# Mutating a nanobody against the restriction enzyme MthTI

A glutamate sits on a strand of the type II restriction enzyme MthTI, with polar nanobody side chains gathered around it. It anchors our tour of a binding site that runs along that strand and across to a neighboring loop and helix. All the structures and binding effects here come from computation, not experiment.

The target sequence: MSNLLQAIMNIKSIQERNLGSYKGVQDSKNRMNQMGVTLEVFLKDAFCNTFDIENKDLVYSEYFSYLGNQNNPPDMILKGGDAVEVKKITGIKTSIQLNSSYPKSKLFVSDSRITEACKNCEDWEVKDIIYAIGTIPNRVLKLMFFVYGDCYAASPSIYQRIVEEVKGGLHSTGLEFSETNELGRINRVDPLGITDLRVRGMWIIKHPIKVFKNIIPPESIKNNNFNLIALMKAEKYKQFPKKDRKRIEAEDNIEVTDVKIKDPDNPAKLLDSVLVRYDEI

The starting nanobody: EVQLVESGGGVVQPGGSLRLSCAASGFTFGQNYMSWVRQAPGKGPEWVSRISNKNSMTLYADSVKGRFTISRDNSKNTLYLQMNSLRPEDTALYYCARWYYGDTMDQSSSQGTLVTVSS

In silico complex, binder last:
């Protein structure tokens, strides 16, 4: 079964290989750009080690229990493993758009926004979720940041309380509201009754480089050709197979570092965490 | 249990040099950034330098840049501080610490090693 540590090793391996006959990538040794693939395909290939394989879909079906579409989270679920949500942005100062879904510390089978196929892909109730955030200035992948939801997002109750308070404020206006999963919907607001108003949240979250600057100094990533960073709780790291942990810890150009992060639910508390870095100069 | 044992301190004249060592045990040394901290008489702790797991990044306080060099040997679980062009204001108790977040450092159980710079 695949996991994040295997994906990191596969990305490192493809980045190090010289496939010099590929064209279409300006001024970059980044494998994703040389092959002209999307970030989602690059990540699928990372988990499956299928960068050079023609019949990728056959291998994908062996490694993923669920592959999503653009309309529903998550983008993928590893068989017996984690969910993955892919985000592509152009720079580290740009906030990440989450649309109408607040960020998830964990993925729950009870979440109303996931498909029935996702709910039924395995026998599961809760999964860890990886936010796989590719920073792609000028169409070149410069930073691949993997952060687990429980390092980055607060518990659902914190966001749900804000949603209920905003809904309550809207209802106090005295307007007639329809039932909706959105914050509010007011139908037929014009004299012809042909105009509806939808009120929905657009959630955004700061880039993890900005959130975790206390463990990732900005000077440590500038001027590098490519950076890969992964952040997880120490207890999650220990759950990976020992073989995979020993393999990644043995790599001379990968740093596996014991760090602490602020608890997303209580910033006065520090959580034991593991930071994995692969920096390509 | 975590143990950090410093050595190499002593009395030296201004302009002199010393090399401090820190022997580490009880944790995975190669998975921790390490720092040197000093405490002058009557003053609070002052961060001196930090080094990443595999010598890829070093940071120094402005007061010691160009004079001090931090290094490590992960095969010996040992951290070093080479101190050159020593000044009277470098007089302090020096100790090593694990780094894991911002300015916060793990508390050492050691007593440190005393450096005295005087004529």
């Amino acid at each position: 079964m695949s996991n994040l540590l295997q994906a990191i090793m596969n990305i490192k391996s493809i980045q190090e290989r010289n496939l010099g006959s590929y064209k279409g990538v300006q001024d970059s040794k980044n494998r994703m750009n040389q092959m002209g693939v999307t970030l989602e395909v690059f990540l699928k290939d990372a988990f499956c080690n299928t960068f050079d394989i023609e019949n990728k879909d056959l291998v994908y079906s062996e490694y993923f229990s669920y592959l999503g579409n653009q309309n529903n989270p998550p983008d993928m679920i590893l068989k017996g493993g984690d969910a993955v949500e892919v985000k592509k942005i152009t720079g580290i100062k740009t906030s990440i758009q989450l649309n109408s879904s607040y960020p998830k510390s964990k993925l729950f089978v009870s979440d109303s926004r996931i498909t029935e196929a996702c709910k039924n892909c395995e026998d599961w109730e809760v999964k860890d979720i990886i936010y796989a955030i590719g920073t792609i200035p000028n169409r070149v992948l410069k930073l691949m940041f993997f952060v687990y939801g429980d390092c980055y997002a607060a518990s659902p109750s914190i966001y749900q309380r804000i949603v209920e308070e905003v809904k309550g404020g809207l209802h106090s206006t005295g307007l007639e509201f329809s039932e909706t999963n959105e914050l509010g919907r007011i139908n037929r607001v014009d004299p012809l009754g042909i105009t509806d108003l939808r009120v929905r949240g657009m959630w955004i979250i700061k880039h993890p480089i900005k959130v975790f600057k206390n463990i990732i100094p900005p000077e440590s990533i500038k001027n590098n050709n490519f950076n890969l960073i992964a952040l997880m709780k120490a207890e999650k790291y220990k759950q990976f197979p020992k073989k995979d942990r020993k393999r990644i810890e043995a790599e001379d150009n990968i740093e596996v570092t014991d760090v602490k992060i602020k608890d997303p639910d209580n910033p006065a508390k520090l959580l034991d965490s593991v930071l994995v870095r692969y920096d390509e100069i | 249990e975590v143990q950090l044992v410093e050595s190499g301190g002593g009395v030296v004249q201004p302009g002199g040099s010393l090399r401090l060592s820190c022997a580490a045990s009880g944790f995975t040394f190669g998975q921790n950034y390490m720092s040197w901290v000093r405490q002058a008489p009557g003053k609070g702790p002052e961060w001196v330098s930090r080094i990443s797991n595999k010598n890829s990044m070093t940071l120094y306080a402005d007061s010691v840049k160009g004079r001090f060099t931090i290094s490590r040997d992960n095969s010996k679980n040992t951290l070093y501080l080479q101190m050159n062009s020593l000044r009277p204001e470098d007089t302090a108790l020096y100790y090593c610490a694990r780094w894991y977040y911002g300015d916060t450092m793990d508390q050492s159980s050691s007593q440190g090693t005393l450096v005295t710079v005087s004529s």

Numbering is sequential along each chain and follows no antibody scheme. The glutamate is the target's E255, initially hydrogen bonded to the binder's Y33, S52, K54 and S56. Further along the strand, binder Q31 and Y100 pair backbone to backbone with target D258 and K260, while binder W99, Y101 and G102 meet the target loop at N214 and I215. This nanobody begins as the current lead.

## Y101E

Benchmarked against the current lead, the Y101E design ranks far lower for predicted binding. The tyrosine hydrogen bonds to the target's N214 and rests against N214, K260, K262 and L270. With glutamate, the binder cannot be placed reliably. An acid might seem suited to those lysines, but the ring's broad surface probably matters more. Y101 stays.

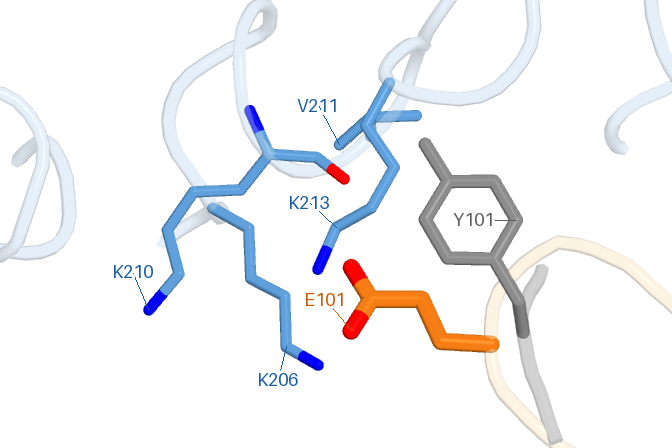
Y101E, with the old binder laid onto the new pose: the old side chain is gray, the new one orange, and target K206, K210, V211 and K213 blue. Here and below, any dashes link polar atoms that lie close in one sampled model; only those that persist from model to model count as bonds in the text.

## Y33H

Here Y33H sharply lowers predicted binding. Tyrosine hydrogen bonds to the target's E255 while leaning on T257, and the histidine design has no dependable pose. The shorter side chain may be unable to do both jobs, and the lead keeps its tyrosine.

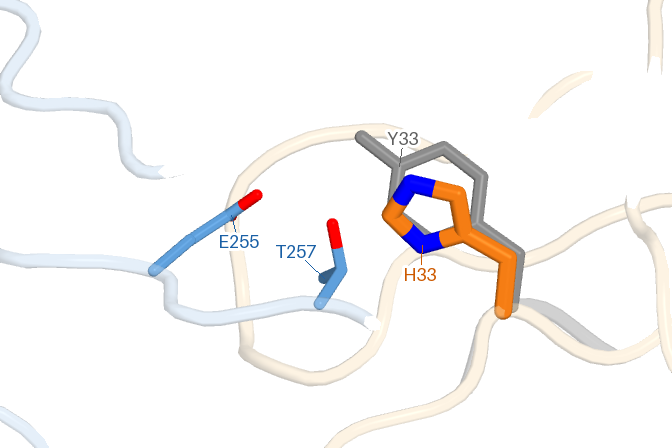
Y33H beside target E255 and T257.

## Q31H, K54H and G102Q

Introducing Q31H, K54H and G102Q into the binder keeps its predicted affinity about the same. H31 preserves the backbone bond to target D258, loses glutamine's additional hydrogen bond there, and trades contact with V256 for E249. Q102 retains the backbone bond to target N214 and adds packing against it.

H54 only grazes target I254 and E255, whereas lysine bonded to the backbone of E251 and I254. Binder M57 also loses contact with target S220, as Y101 does with K262. Gains and losses may cancel, and none of these mutations is carried forward from this design.

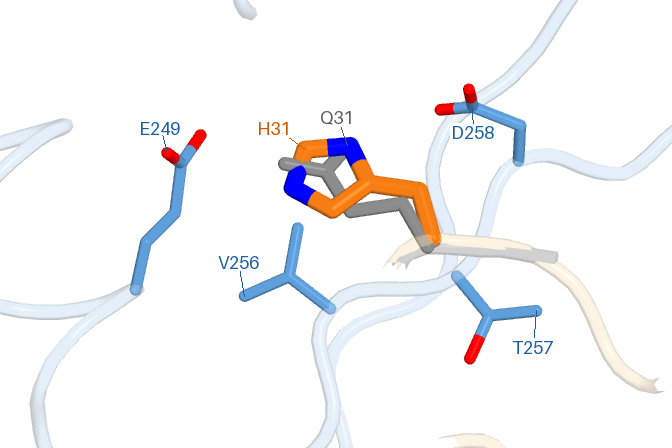
Q31H with target E249, V256, T257 and D258.

## K54Q

Within the binder, the K54Q change greatly decreases modelled affinity. Besides bonding to the target backbone, lysine lies against D252 and E255, where a positive charge should be welcome. Glutamine leaves the pose uncertain. Lost charge is an incomplete explanation, since the mostly neutral histidine was tolerated here, albeit alongside other mutations. The lead retains K54.

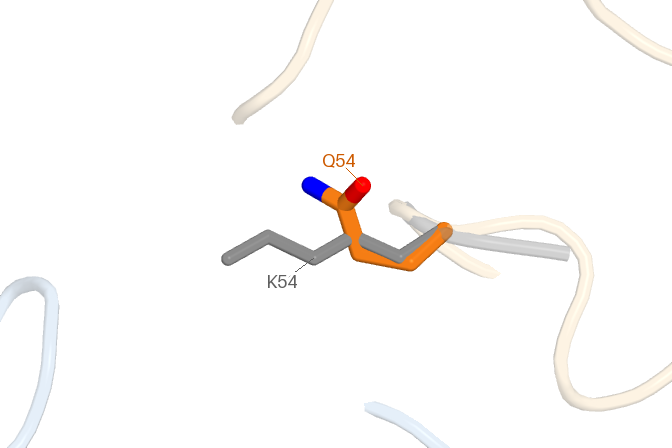
K54Q, with the old binder laid onto the new pose and no target residue near enough to draw.

## S52K, S56K and W99Y

Once S52K, S56K and W99Y are in place, the binder is predicted to hold the target far more loosely. The serines hydrogen bond to target E255, and the tryptophan sits against I215. No trustworthy pose emerges for their replacements. Long lysines may crowd the glutamate despite their complementary charge, though the smaller ring at 99 could also contribute. The lead is unchanged.

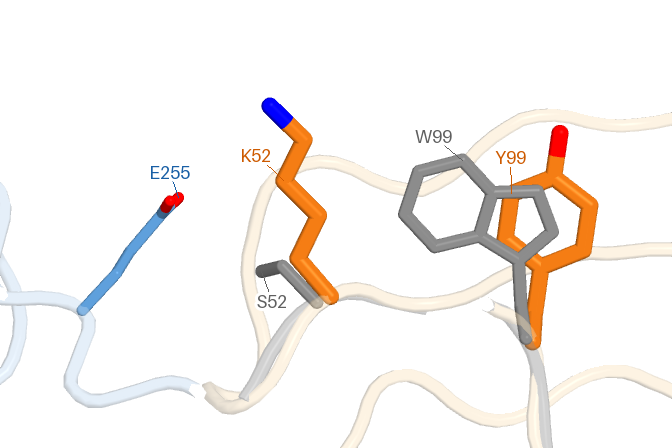
W99Y and S52K with target E255, the old binder laid onto the new pose.

## G30S, Q31H and Y100F

Together, G30S, Q31H and Y100F are predicted to improve binding. S30, like glycine, only brushes target V256. H31 again meets target E249 and keeps its backbone bond to D258. F100 preserves tyrosine's packing against target V259 and K260 and its backbone bond to K260, while adding contact with D258.

The tyrosine hydroxyl appears dispensable, but no single mutation can take the credit. This design becomes the current lead.

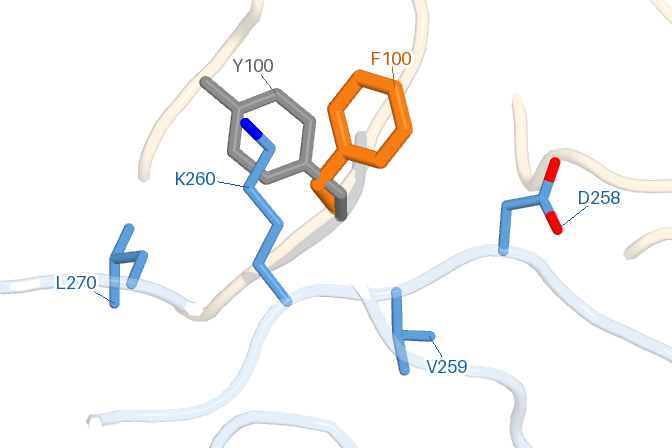
Y100F with target D258, V259, K260 and L270.

## L59R

Compared with the current lead, the L59R design ranks lower for computed binding. Leucine hardly reaches the target's helical E219, while arginine forms a salt bridge with it.

Elsewhere, binder K54 gains a bond to the backbone of target D252 but loses one to that of E249, along with its hold on E255. That disturbance may outweigh both the salt bridge and a new contact between binder W99 and target N214. Arginine is not kept.

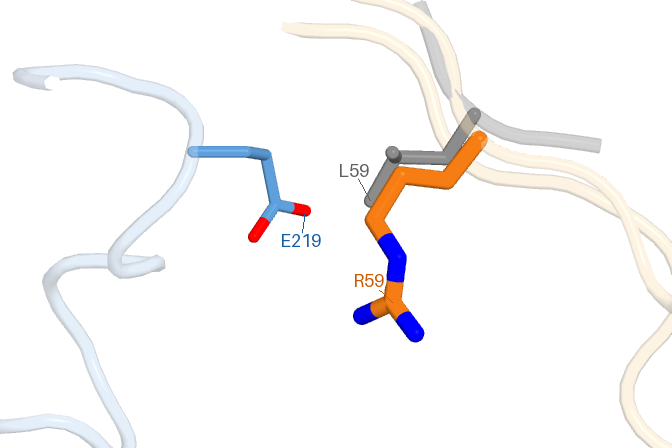
L59R beside target E219.

## H31Q, S52N and F100Y

Here H31Q, S52N and F100Y lower predicted binding steeply. In the lead, these positions bond to target D258, E255 and K260 respectively, but the new design has no reliable placement. Q31 and Y100 were both accommodated in the starting nanobody, so suspicion falls on S52N, which may be too bulky beside E255. It is not tested alone, and the lead stands.

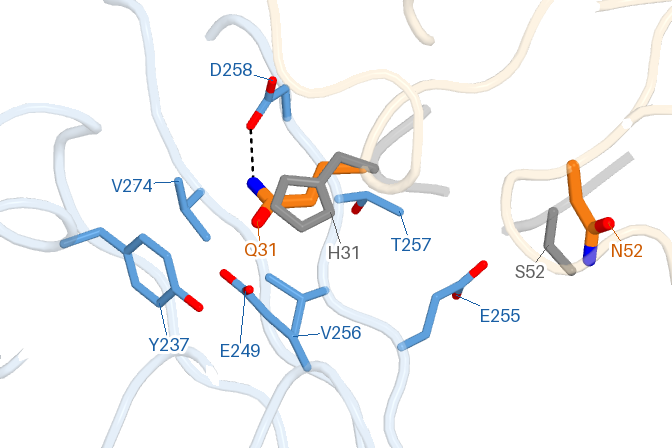
H31Q and S52N with target residues including E249, E255, V256, T257 and D258.

## L59Y

Introducing L59Y leaves the binder's expected affinity roughly where it was. The tyrosine skims target P217, E219 and S220 without settling against them, which may explain the lack of benefit. Binder M57 gains contact with target R277, while binder Y101 loses L270. The lead does not change.

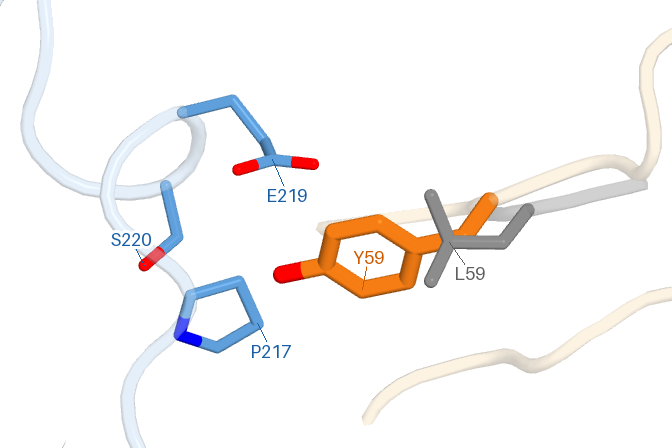
L59Y with target P217, E219 and S220.

## L59F

The L59F change increases the binder's predicted affinity. Phenylalanine lies against target P217 and E219, where leucine made only glancing contact with E219. Binder Y101 again loses target L270.

Proline offers a good surface for an aromatic ring. Since tyrosine brought no gain, its hydroxyl may prevent the same close fit. F59 joins the current lead.

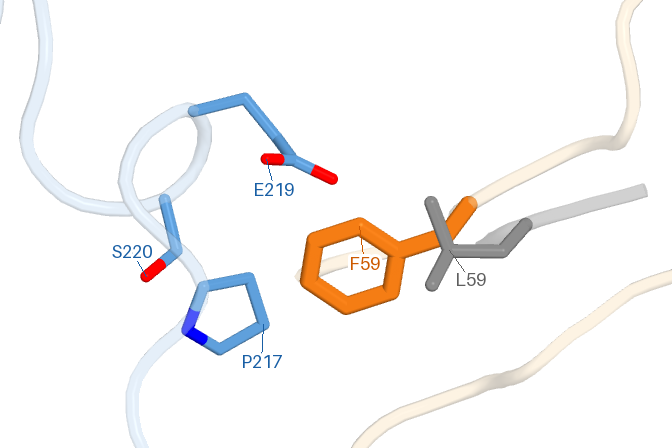
L59F with target P217, E219 and S220.

## N53S and F100E

With N53S and F100E installed, the binder is modelled to bind more loosely. S53 keeps the hydrogen bond to target T257 and bonds through its backbone to E255, but loses asparagine's bond to the V256 backbone and its packing against T257.

E100 keeps the backbone pairing with target K260 and adds a salt bridge, yet gives up the ring's contacts with D258 and V259. An exposed charge pair may be poor compensation for that surface, although the two mutations are not separated here. The design is set aside.

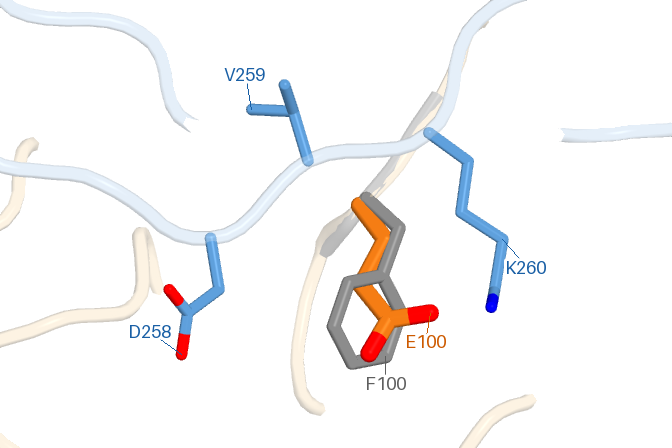
F100E with target D258, V259 and K260.

## H31K and N53H

H31K and N53H together are predicted to impair binding severely. In the current lead, H31 hydrogen bonds to target E249 and the D258 backbone, while N53 fits against the strand from E255 to T257. The new pose is too uncertain to interpret. Histidine may be too large at 53, or lysine may suit 31 poorly. Neither is kept.

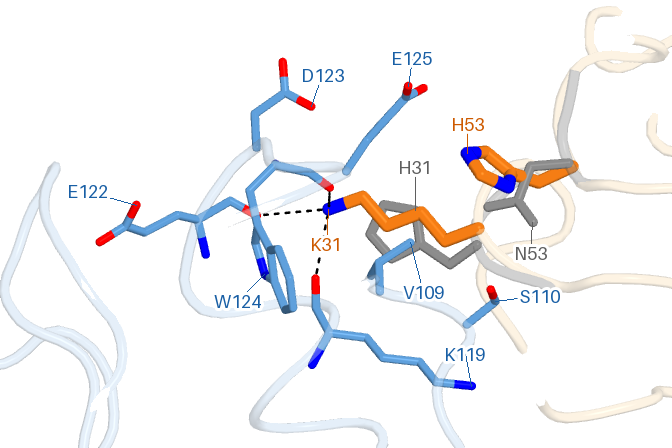
H31K and N53H, with the old binder laid onto the new pose and target V109, S110, K119 and E122 through E125 drawn.

## N53S and M57H

Benchmarked against the current lead, the design with N53S and M57H ranks higher for predicted binding. H57 keeps methionine's contact with target S220 and adds a hydrogen bond to D279. S53 retains only the hydrogen bond to target T257, but the backbones of binder N55 and S56 now bond to E255, and binder W99 reaches N214.

The smaller serine may let its loop settle around the glutamate, while histidine supplies a donor that methionine lacks. Their separate shares are unknown, and both enter the current lead.

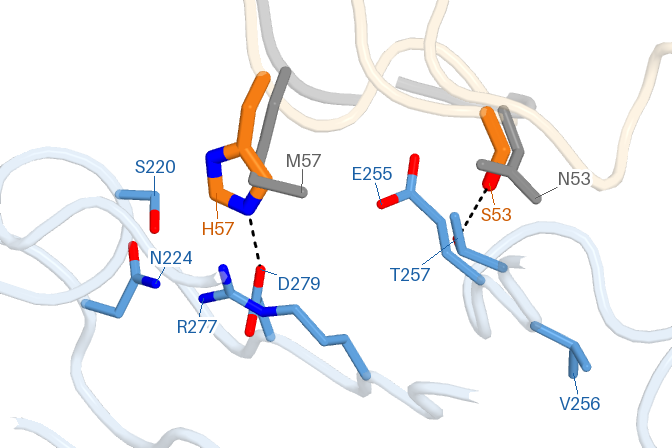
N53S and M57H with target residues including S220, E255, T257 and D279.

## S56I

Here S56I raises predicted binding, and the mutation is kept. Serine hydrogen bonds to target E255 through its side chain and backbone, whereas isoleucine simply rests against it. Binder S53 gains packing against E255, and binder N55 loses its backbone bond to it.

The contacts do not readily explain the gain. Isoleucine may cover the glutamate's carbon stem while neighbors satisfy its charged tip.

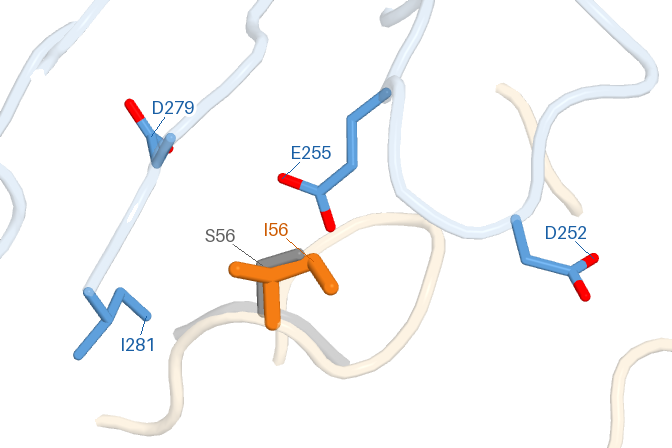
S56I with target D252, E255, D279 and I281.

## What MthTI wants from a binder

The best design carries G30S, Q31H, N53S, S56I, M57H, L59F and Y100F. It ranks far above the start for predicted binding, and its interface is modelled with confidence.

Its sequence: EVQLVESGGGVVQPGGSLRLSCAASGFTFSHNYMSWVRQAPGKGPEWVSRISSKNIHTFYADSVKGRFTISRDNSKNTLYLQMNSLRPEDTALYYCARWFYGDTMDQSSSQGTLVTVSS

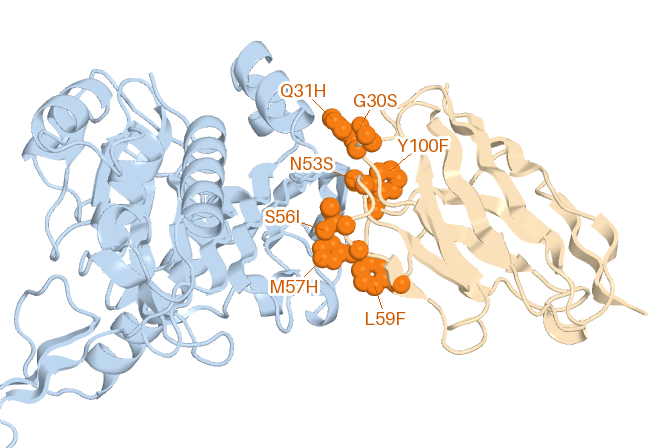
The final complex, with the target pale blue, the binder pale orange and side chains that differ from the start as orange spheres.

Around the target's E255, the predictions favor small serines at binder positions 52 and 53, isoleucine at 56, and lysine at 54 reaching the target backbone. Binder position 33 favors tyrosine over histidine beside target T257.

Backbone bonds from binder positions 31, 100 and 102 secure target D258, K260 and N214. The favored side chains nearby are rings: histidine at 31, tryptophan at 99, phenylalanine at 100 and especially tyrosine at 101. Toward the helix, the predictions favor phenylalanine at 59 against target P217, and histidine at 57 within reach of target D279. Several of these preferences rest on combined mutations.

The predictions argue against swapping the rings at 100 or 101 for glutamate, placing glutamine at 54 or arginine at 59, and, less certainly, enlarging 52 or putting a ring at 53. Although this surface is rich in charges, every design that adds a charged side chain ranks lower. Close packing and intact backbone pairing appear to be the better guide.